The surface this antibody Fv covers is a mostly helical patch, edged by loops, on a Na+-translocating membrane potential-generating system MpsC domain-containing protein.

Target: MTKGQVEAQISEAISKFEFEHMGRGPERIRTIIFQDMIVIRIKGFLSVSEKSLSQTKEGVELVKRMRTALFENARDLLEETIKSVIDVDIISTYSDVSTRTGEKIIAIVADRDIEKTII

Starting design: VH: EVQLVESGGGLVQPGGSLRLSCAASGYTLSEYVTHWVRQAPGKGLEWVGYNYPKIGSINYNEKFKGRFTISSDKSKNTAYLQMNSLRAEDTAVYYCSRHDGETDGLYWGQGTLVTVSS VL: DIQMTQSPSSLSASVGDRVTITCRASQAILIDLAWYQQKPGKAPKLLIYSGSSLHTGVPSRFSGSGSGTDFTLTISSLQPEDFATYYCQEQLSTVLTFGQGTKVEIK

Structure prediction before any mutation:
């Protein structure tokens, strides 16, 4: 598979993961593999309620705390989802939501250069 | 502009089968989640399942697994609920619905009545 | 796996009365809650979304409040056209979970 085909497969797998386990299907998802990293950018992630809450400092805090807790509870399944597409071990994962744009970013660090493992 | 129209309801004998249709207009059905919800006479709303064709996700209320199948036809912009091995307790009005991105609420069809009776 | 518990299951009230309906989620859902009105023979109609936001065209006598697990729908002055069944629905998950409904009867 090409790098672009692997990136597309990760995007498809993450779209399904996000809908089924995080409660929201993204409007648009983009995946970039760079060396040992996978960066996933998810547009249209936050709900109407979460955008409404984000109009205040207190609301932003609640949204970020909830989304962090949901991510931490689903971290292992997210890593399994990535490993179903690429044969690497995962060192670390990171996630945050932008309450200004309603986007989510996920960063994943693998144990090796992913680009060199792709056939 | 968004409209959903259910059809295919009617009277059917126990053990029989029926296919309901949900014709969508004003949007591309395959780009959105379509839910099926039913309501028995005098009872509350009961979720049956969804289909999200864009990402290939289908899920059912455990109560209906094995008897009900949700599908869609992209060329007809139509969702389907195939109901098999029907029982008297399946008598209900069946609705299809779609998520509204402005409210996170639902667009509803008018419903179609299924009566399962001898 | 969110459960929605509505109270009461039914009530009778007079025109002009203040009516309060409650809904409790089995886990925190922030403000991800909608209220629907359903009249006999009709599909449900959205009244309130995101806990307290009034849907377009809904009379101002309807209001929603609450966050986390406990939510309330209030009708400040009941009108004859408010005879209906009211449902809460959590807006957090992809599975649709409704409360069991509250039937409001007007004497």
């Amino acid at each position: 598979m090409t790098k672009g085909q692997v990136e597309a497969q990760i995007s498809e797998a993450i779209s399904k993961f996000e809908f089924e386990h995080m409660g929201r299907g993204p409007e648009r998802i983009r995946t970039i593999i760079f060396q040992d990293m996978i960066v996933i950018r998810i547009k249209g992630f936050l709900s109407v309620s979460e955008k409404s809450l984000s109009q205040t400092k207190e609301g932003v805090e609640l949204v970020k705390r909830m989304r962090t807790a949901l991510f931490e509870n689903a971290r292992d399944l997210l890593e399994e989802t990535i490993k179903s597409v690429i044969d690497v071990d995962i060192i670390s994962t990171y996630s945050d939501v932008s309450t200004r744009t309603g986007e989510k970013i996920i960063a994943i660090v693998a144990d090796r250069d992913i680009e060199k493992t792709i056939i | 502009e968004v409209q959903l129209v259910e059809s295919g309801g009617g009277l059917v004998q126990p053990g029989g089968s029926l296919r309901l249709s949900c014709a969508a207009s004003g949007y591309t059905l395959s780009e959105y989640v379509t839910h099926w919800v039913r309501q028995a006479p005098g009872k509350g709303l009961e979720w049956v399942g969804y289909n999200y064709p864009k990402i290939g996700s289908i899920n059912y209320n455990e109560k209906f697994k094995g008897r009900f199948t949700i599908s869609s036809d992209k060329s007809k912009n139509t969702a389907y609920l195939q109901m098999n091995s029907l029982r008297a307790e399946d008598t209900a009005v069946y609705y299809c619905s779609r998520h509204d991105g402005e409210t996170d609420g639902l667009y509803w069809g008018q419903g179609t009545l299924v009566t399962v009776s001898s | 796996d969110i459960q929605m518990t509505q109270s009461p299951s039914s009530l009778s009230a007079s025109v002009g009365d203040r009516v309060t309906i409650t809904c409790r989620a089995s886990q925190a859902i922030l403000i991800d809650l909608a209220w629907y009105q359903q009249k006999p023979g009709k599909a449900p109609k959205l009244l309130i979304y995101s806990g307290s936001s009034l849907h377009t065209g809904v009379p101002s006598r309807f209001s929603g409040s609450g966050s986390g697990t406990d939510f309330t729908l209030t009708i400040s002055s009941l009108q004859p056209e408010d005879f209906a069944t009211y449902y809460c629905q959590e807006q957090l998950s992809t599975v649709l979970t409704f409360g069991q409904g509250t039937k409001v009867e007007i004497k």

HC and LC mark the binder's heavy and light chains, each numbered sequentially, and residues without a prefix belong to the target. At the start, HC gathers around F19 and reaches E20, R24 and V48, while LC lies across V48, S49, L53 and M66 and also touches F19. Every structure and every rise or fall in binding here is computed, with no measurement to confirm it. Each trial modifies the parent, meaning the best design so far.

## Trial 1

HC E102P, LC D32G and LC Q91D come together. HC E102 grazes V48, LC D32 hydrogen-bonds to S49, and LC Q91 brushes S49. Predicted affinity decreases sharply, and the variant has no reliable placement. Proline restricts a backbone and glycine loosens it, so the loops may change shape, but no single swap can be blamed.

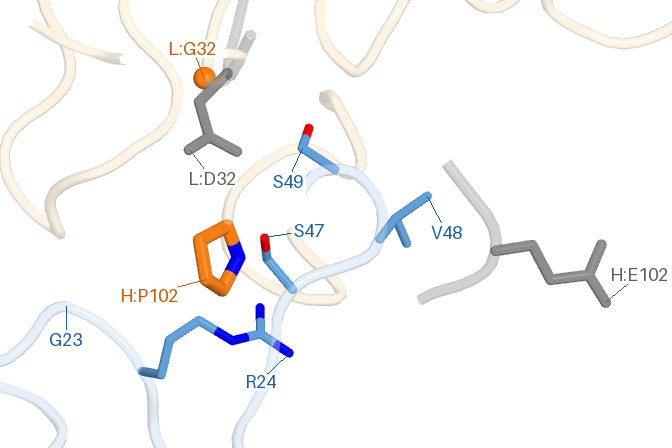
HC E102P and LC D32G overlaid on the parent's pose near R24, V48 and S49, with old side chains gray, new ones orange and target residues blue. Dashes in these pictures mark polar contacts in a single prediction; the description keeps to bonds found in a majority of the models.

## Trial 2

HC I55Q replaces a CDR-H2 isoleucine that rests against S15 and F19. The result is a large decrease in predicted affinity, with no dependable pose. A polar amide is probably a poor substitute for hydrocarbon beside the F19 ring.

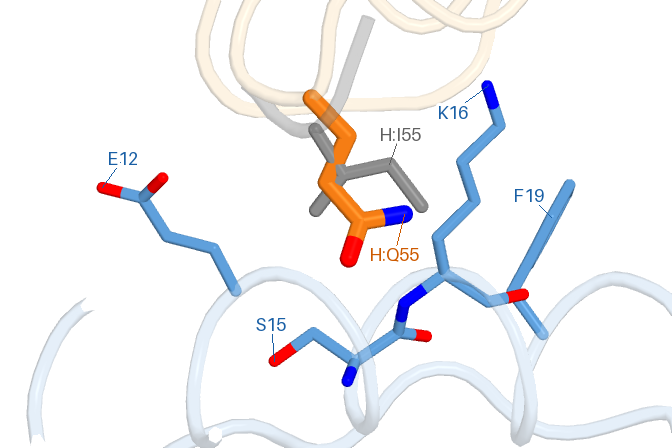
HC I55Q overlaid on the parent's pose near S15, K16 and F19.

## Trial 3

HC G56D and HC S57I alter neighbors in CDR-H2. The glycine skims K16, while the serine touches F19 and hydrogen-bonds to E20. Predicted affinity decreases, and the binding geometry becomes uncertain. Isoleucine lacks the hydroxyl for that bond, and aspartate may strain a turn suited to glycine. Either could be responsible.

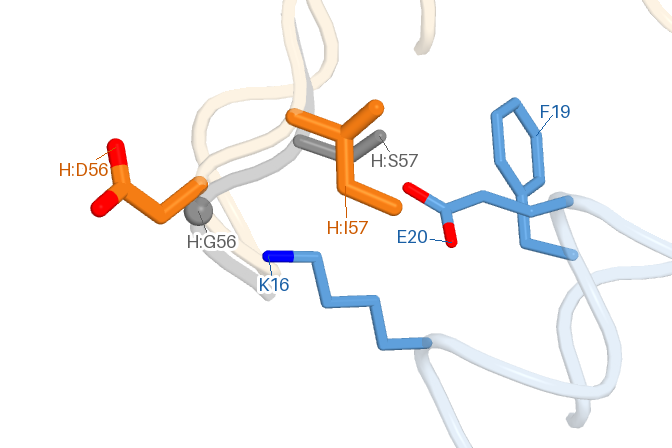
HC G56D and HC S57I beside K16, F19 and E20.

## Trial 4

HC D104E accompanies LC L30F. The CDR-H3 aspartate forms a salt bridge with R24, lies against V48 and hydrogen-bonds to its backbone, while the CDR-L1 leucine meets L53 and M66. Predicted affinity decreases steeply, leaving no trustworthy pose. Both swaps keep the chemical class but add size, so a longer acid may overshoot its partners, or a ring may crowd the helices.

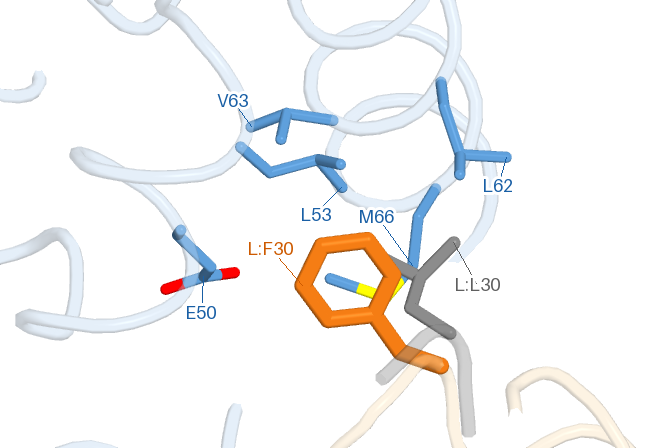
LC L30F among L53, L62, V63 and M66.

## Trial 5

HC D104T changes only the aspartate that links R24 and V48. Again predicted affinity decreases, and the complex cannot be modelled with confidence. Threonine can hydrogen-bond but cannot form a salt bridge, which suggests that the negative charge facing R24 matters.

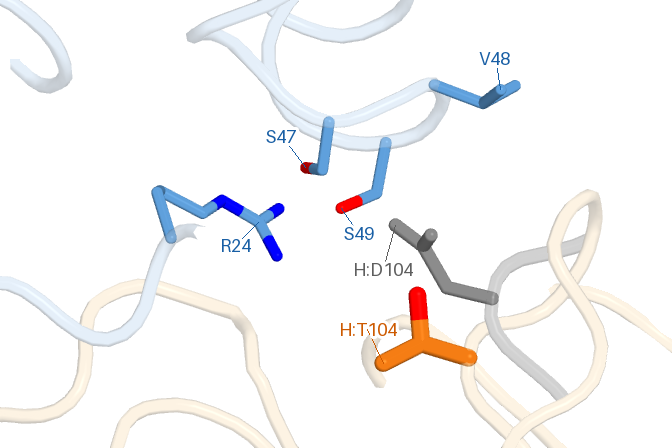
HC D104T near R24 and V48.

## Trial 6

LC D32S shortens the CDR-L1 residue that hydrogen-bonds to S49. Predicted affinity increases greatly, and this variant becomes the parent. The serine makes only glancing contact with S49, so new contacts at this position do not explain the gain. Burying a carboxylate costs favorable interactions with water, and one hydrogen bond may not repay that cost, especially near the acidic E50.

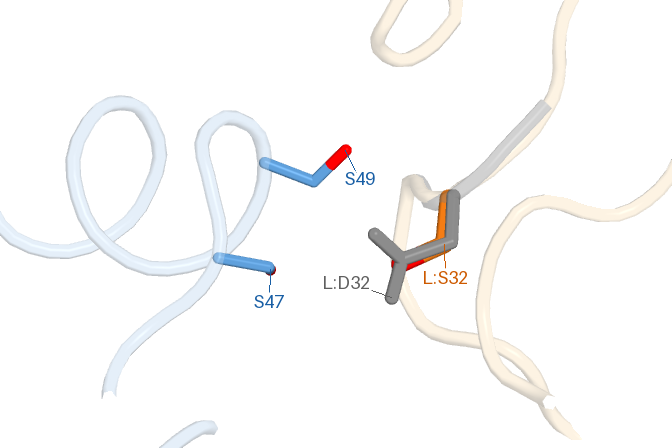
LC D32S beside S47 and S49.

## Trial 7

LC L30R is paired with LC S32D. In this parent the leucine sits against L53, V63 and M66, and the serine lightly touches S49. A large decrease in predicted affinity follows, without a credible pose. Restoring the aspartate undoes the previous gain. Arginine probably also suits the hydrophobic patch poorly, though its share is not isolated.

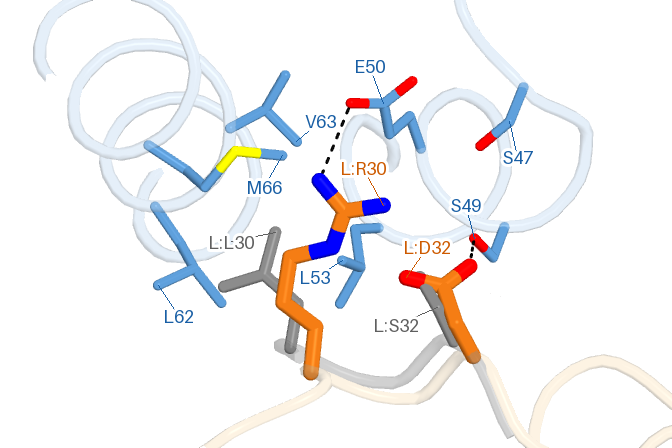
LC L30R and LC S32D near S49, L53, V63 and M66.

## Trial 8

HC I55V trims the side chain against S15 and F19, and LC L92F enlarges the CDR-L3 side chain against M66. Predicted affinity increases, and both swaps are carried forward. The valine keeps S15 and F19 and adds K16, the phenylalanine stays on M66, and LC L30 loses V63. Valine preserves branched hydrocarbon beside F19, and aromatic rings often pair well with methionine, so either swap could supply the gain.

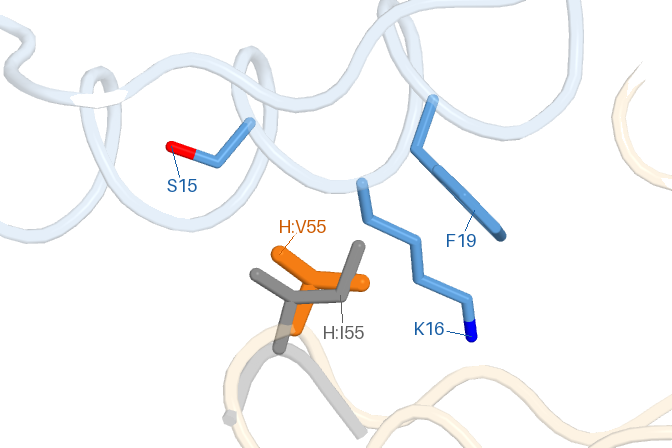
HC I55V with S15, K16 and F19.

## Trial 9

HC V55D puts an acid in place of the valine touching S15, K16 and F19. Predicted affinity decreases markedly, and no convincing pose emerges. Although K16 offers an opposite charge, this result and the earlier glutamine suggest that nonpolar contact with F19 matters more.

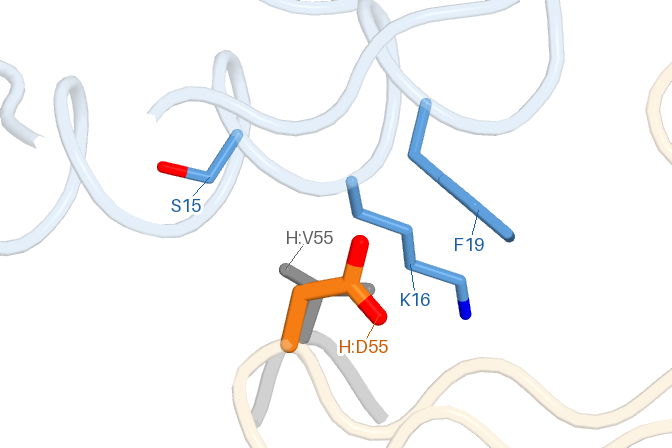
HC V55D overlaid on the parent's pose near S15, K16 and F19.

## Trial 10

The swaps are HC V33A, LC G51A and LC T94S. HC V33 contacts F19, LC G51 has no consistent target partner, and LC T94 meets F19 and G23. Predicted affinity increases, so all three enter the parent.

HC A33 now only grazes F19, LC A51 still has no steady contact, and LC S94 keeps F19 but leaves G23. Elsewhere, HC S57 loses F19, LC L30 regains V63 and LC F92 reaches L70. Smaller side chains around F19 may let LC settle better on the hydrophobic patch, but the individual contributions are unknown.

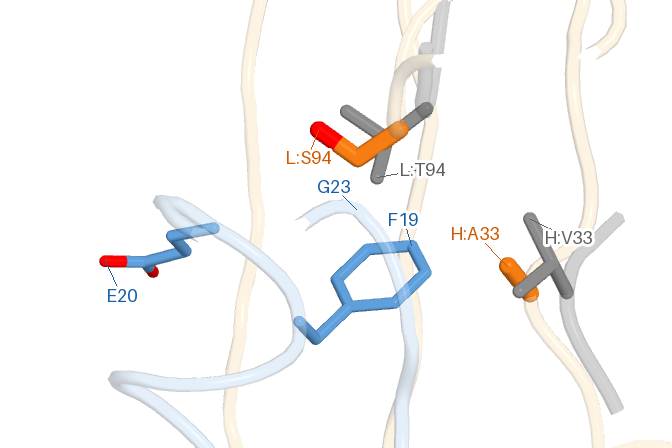
HC V33A and LC T94S around F19, E20 and G23.

## Trial 11

HC Y52F removes the hydroxyl from a CDR-H2 ring that leans on F19. Predicted affinity is essentially unchanged, and the parent keeps its tyrosine. Phenylalanine maintains the contact, and HC A33 also closes on F19. The ring appears to do the work here, with little help from the hydroxyl.

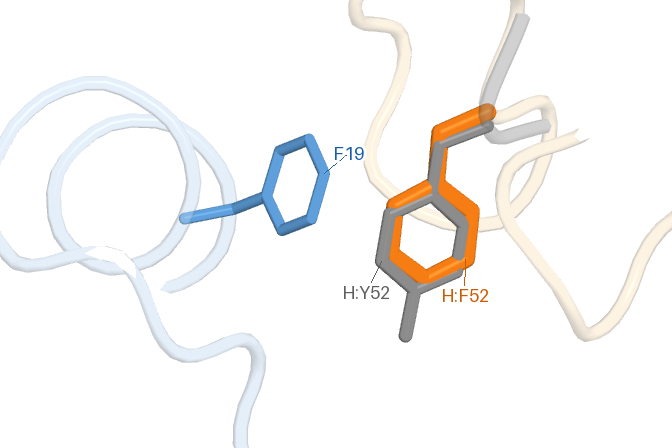
HC Y52F beside F19.

## Trial 12

HC Y52F returns with HC S57H and LC S32M. In the parent, HC Y52 contacts F19, HC S57 hydrogen-bonds to E20, and LC S32 skims S47 and S49. This time predicted affinity decreases heavily.

The phenylalanine holds F19, the histidine touches K16 and E20 without the hydrogen bond, and the methionine presses against S49 and E50. Since HC Y52F alone is neutral, the likelier causes are the lost bond, nonpolar bulk against polar residues, or both.

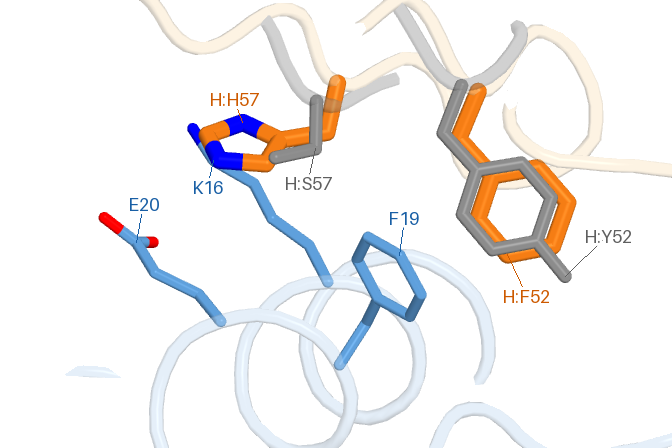
HC S57H and HC Y52F near K16, F19 and E20.

## Trial 13

HC V55D is tried on the current parent, whose valine still meets S15, K16 and F19. Once more there is a large decrease in predicted affinity and no reliable pose. The intervening swaps seem to leave this site's preference for hydrocarbon intact.

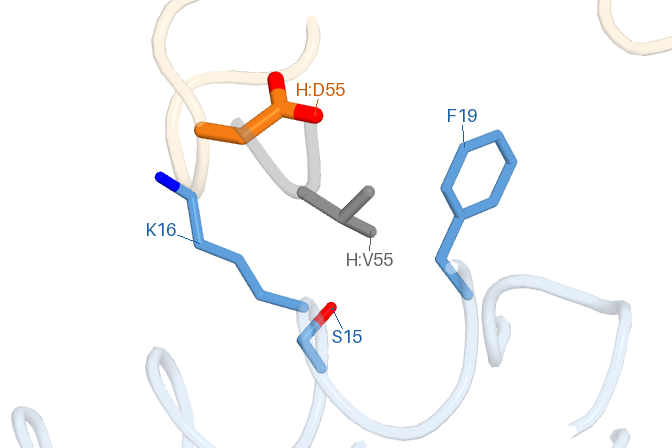
HC V55D near S15, K16 and F19.

## Trial 14

LC S94I enlarges the CDR-L3 serine that touches F19. Predicted affinity decreases. The isoleucine reaches F19, E20 and G23, HC G56 gains a backbone hydrogen bond to K16, and HC S57 recovers F19. However, LC F92 loses L70, and HC K54 loses the parent's hydrogen bond to the E27 backbone. The extra bulk may shift the binder, trading useful contacts for less valuable ones.

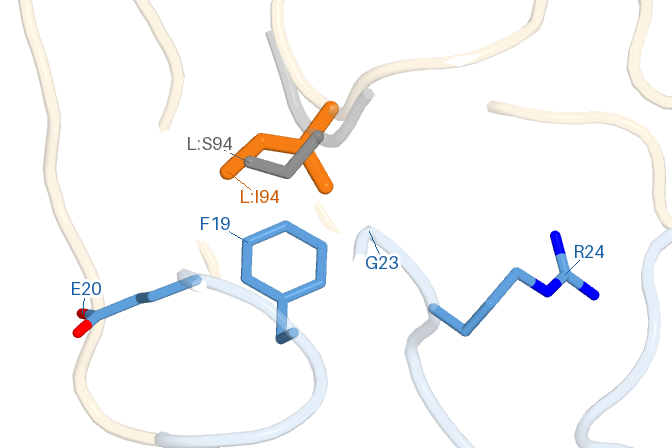
LC S94I among F19, E20, G23 and R24.

## Trial 15

HC Y52R exchanges the ring against F19 for a long, positively charged side chain. Predicted affinity decreases sharply, and the variant's placement is uncertain. With phenylalanine tolerated and arginine not, this position probably needs an uncharged, ring-like surface against F19.

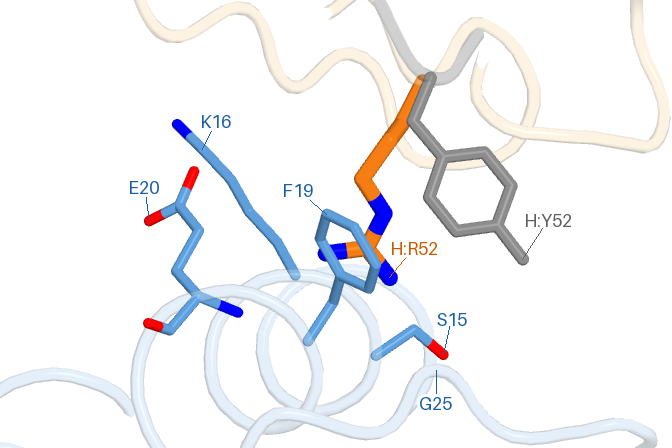
HC Y52R overlaid on the parent's pose near K16, F19 and E20.

## Trial 16

LC I31L and LC S32Y change adjacent CDR-L1 residues. The isoleucine lies against S49 and L53, and the serine brushes S47 and S49. The pair brings a steep decrease in predicted affinity.

The tyrosine hydrogen-bonds to S47 and E50 and touches S49, E50 and M66. Meanwhile the leucine keeps only L53, LC L30 loses V63 and LC Y49 loses V48. The large ring may wedge its neighbors off the target, though the leucine's different branching could contribute.

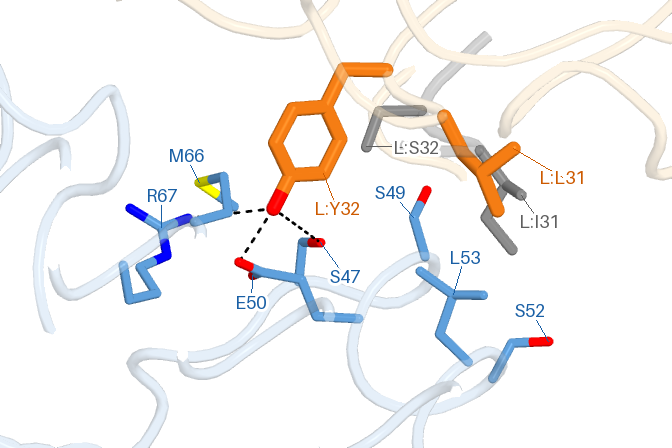
LC I31L and LC S32Y near S47, S49, E50, L53 and M66.

## Trial 17

LC S32R and LC S94G replace two serines, the first skimming S47 and S49 and the second resting on F19. Predicted affinity decreases greatly.

The arginine contacts R24 and brings its positive charge close to both R24 and R67, while the glycine just grazes F19 and G23. HC A33 gains F19, but HC V55 loses it, and the hydrogen bonds from HC K54 to E27 and HC D104 to V48 disappear. Charge repulsion is a plausible cause, although the glycine may share the blame.

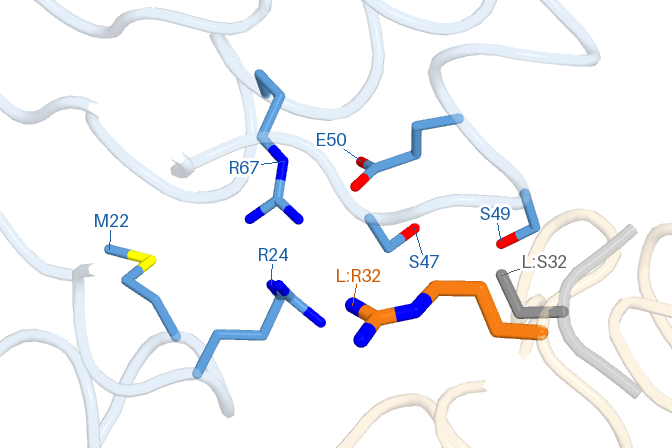
LC S32R near R24, S47, S49 and R67.

## What this target wants

The best design comes from trial 10 and carries HC V33A, HC I55V, LC D32S, LC G51A, LC L92F and LC T94S. Its interface is modelled with confidence, and its predicted affinity is far above that of the start.

Final design: VH: EVQLVESGGGLVQPGGSLRLSCAASGYTLSEYATHWVRQAPGKGLEWVGYNYPKVGSINYNEKFKGRFTISSDKSKNTAYLQMNSLRAEDTAVYYCSRHDGETDGLYWGQGTLVTVSS VL: DIQMTQSPSSLSASVGDRVTITCRASQAILISLAWYQQKPGKAPKLLIYSASSLHTGVPSRFSGSGSGTDFTLTISSLQPEDFATYYCQEQFSSVLTFGQGTKVEIK

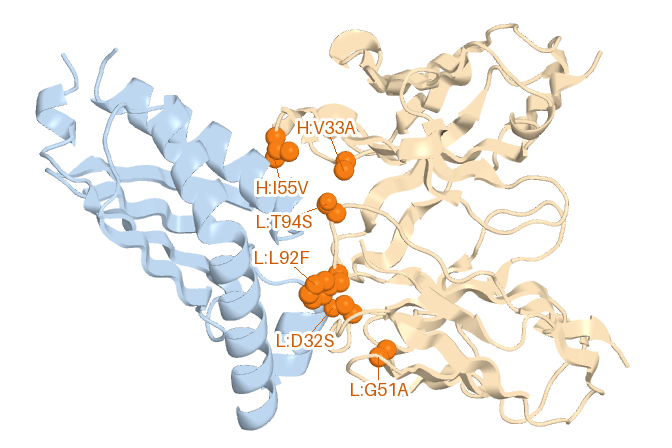
The final complex, with the target pale blue, the binder pale orange and side chains that differ from the start as orange spheres.

Around F19, the predictions favor aromatic rings, with HC Y50 retained and tyrosine or phenylalanine at HC 52, plus branched hydrocarbon at HC 55 and a small residue at LC 94. On the patch formed by L53, V63, M66 and L70, they favor hydrophobic cover from LC L30, LC I31 and LC F92.

The predictions also favor keeping HC D104 against R24 and V48, and HC S57 bonded to E20. HC K54, LC Y49 and LC S50 complete the modelled interface but are never varied. At LC 32, serine gives the clearest isolated gain. Every variant with a bulky residue there fares much worse, although each carries other swaps.

The changes to avoid, by these predictions, are charge or bulk at LC 32, polar side chains at HC 55, arginine at HC 52, isoleucine at LC 94 and loss of the acid at HC 104.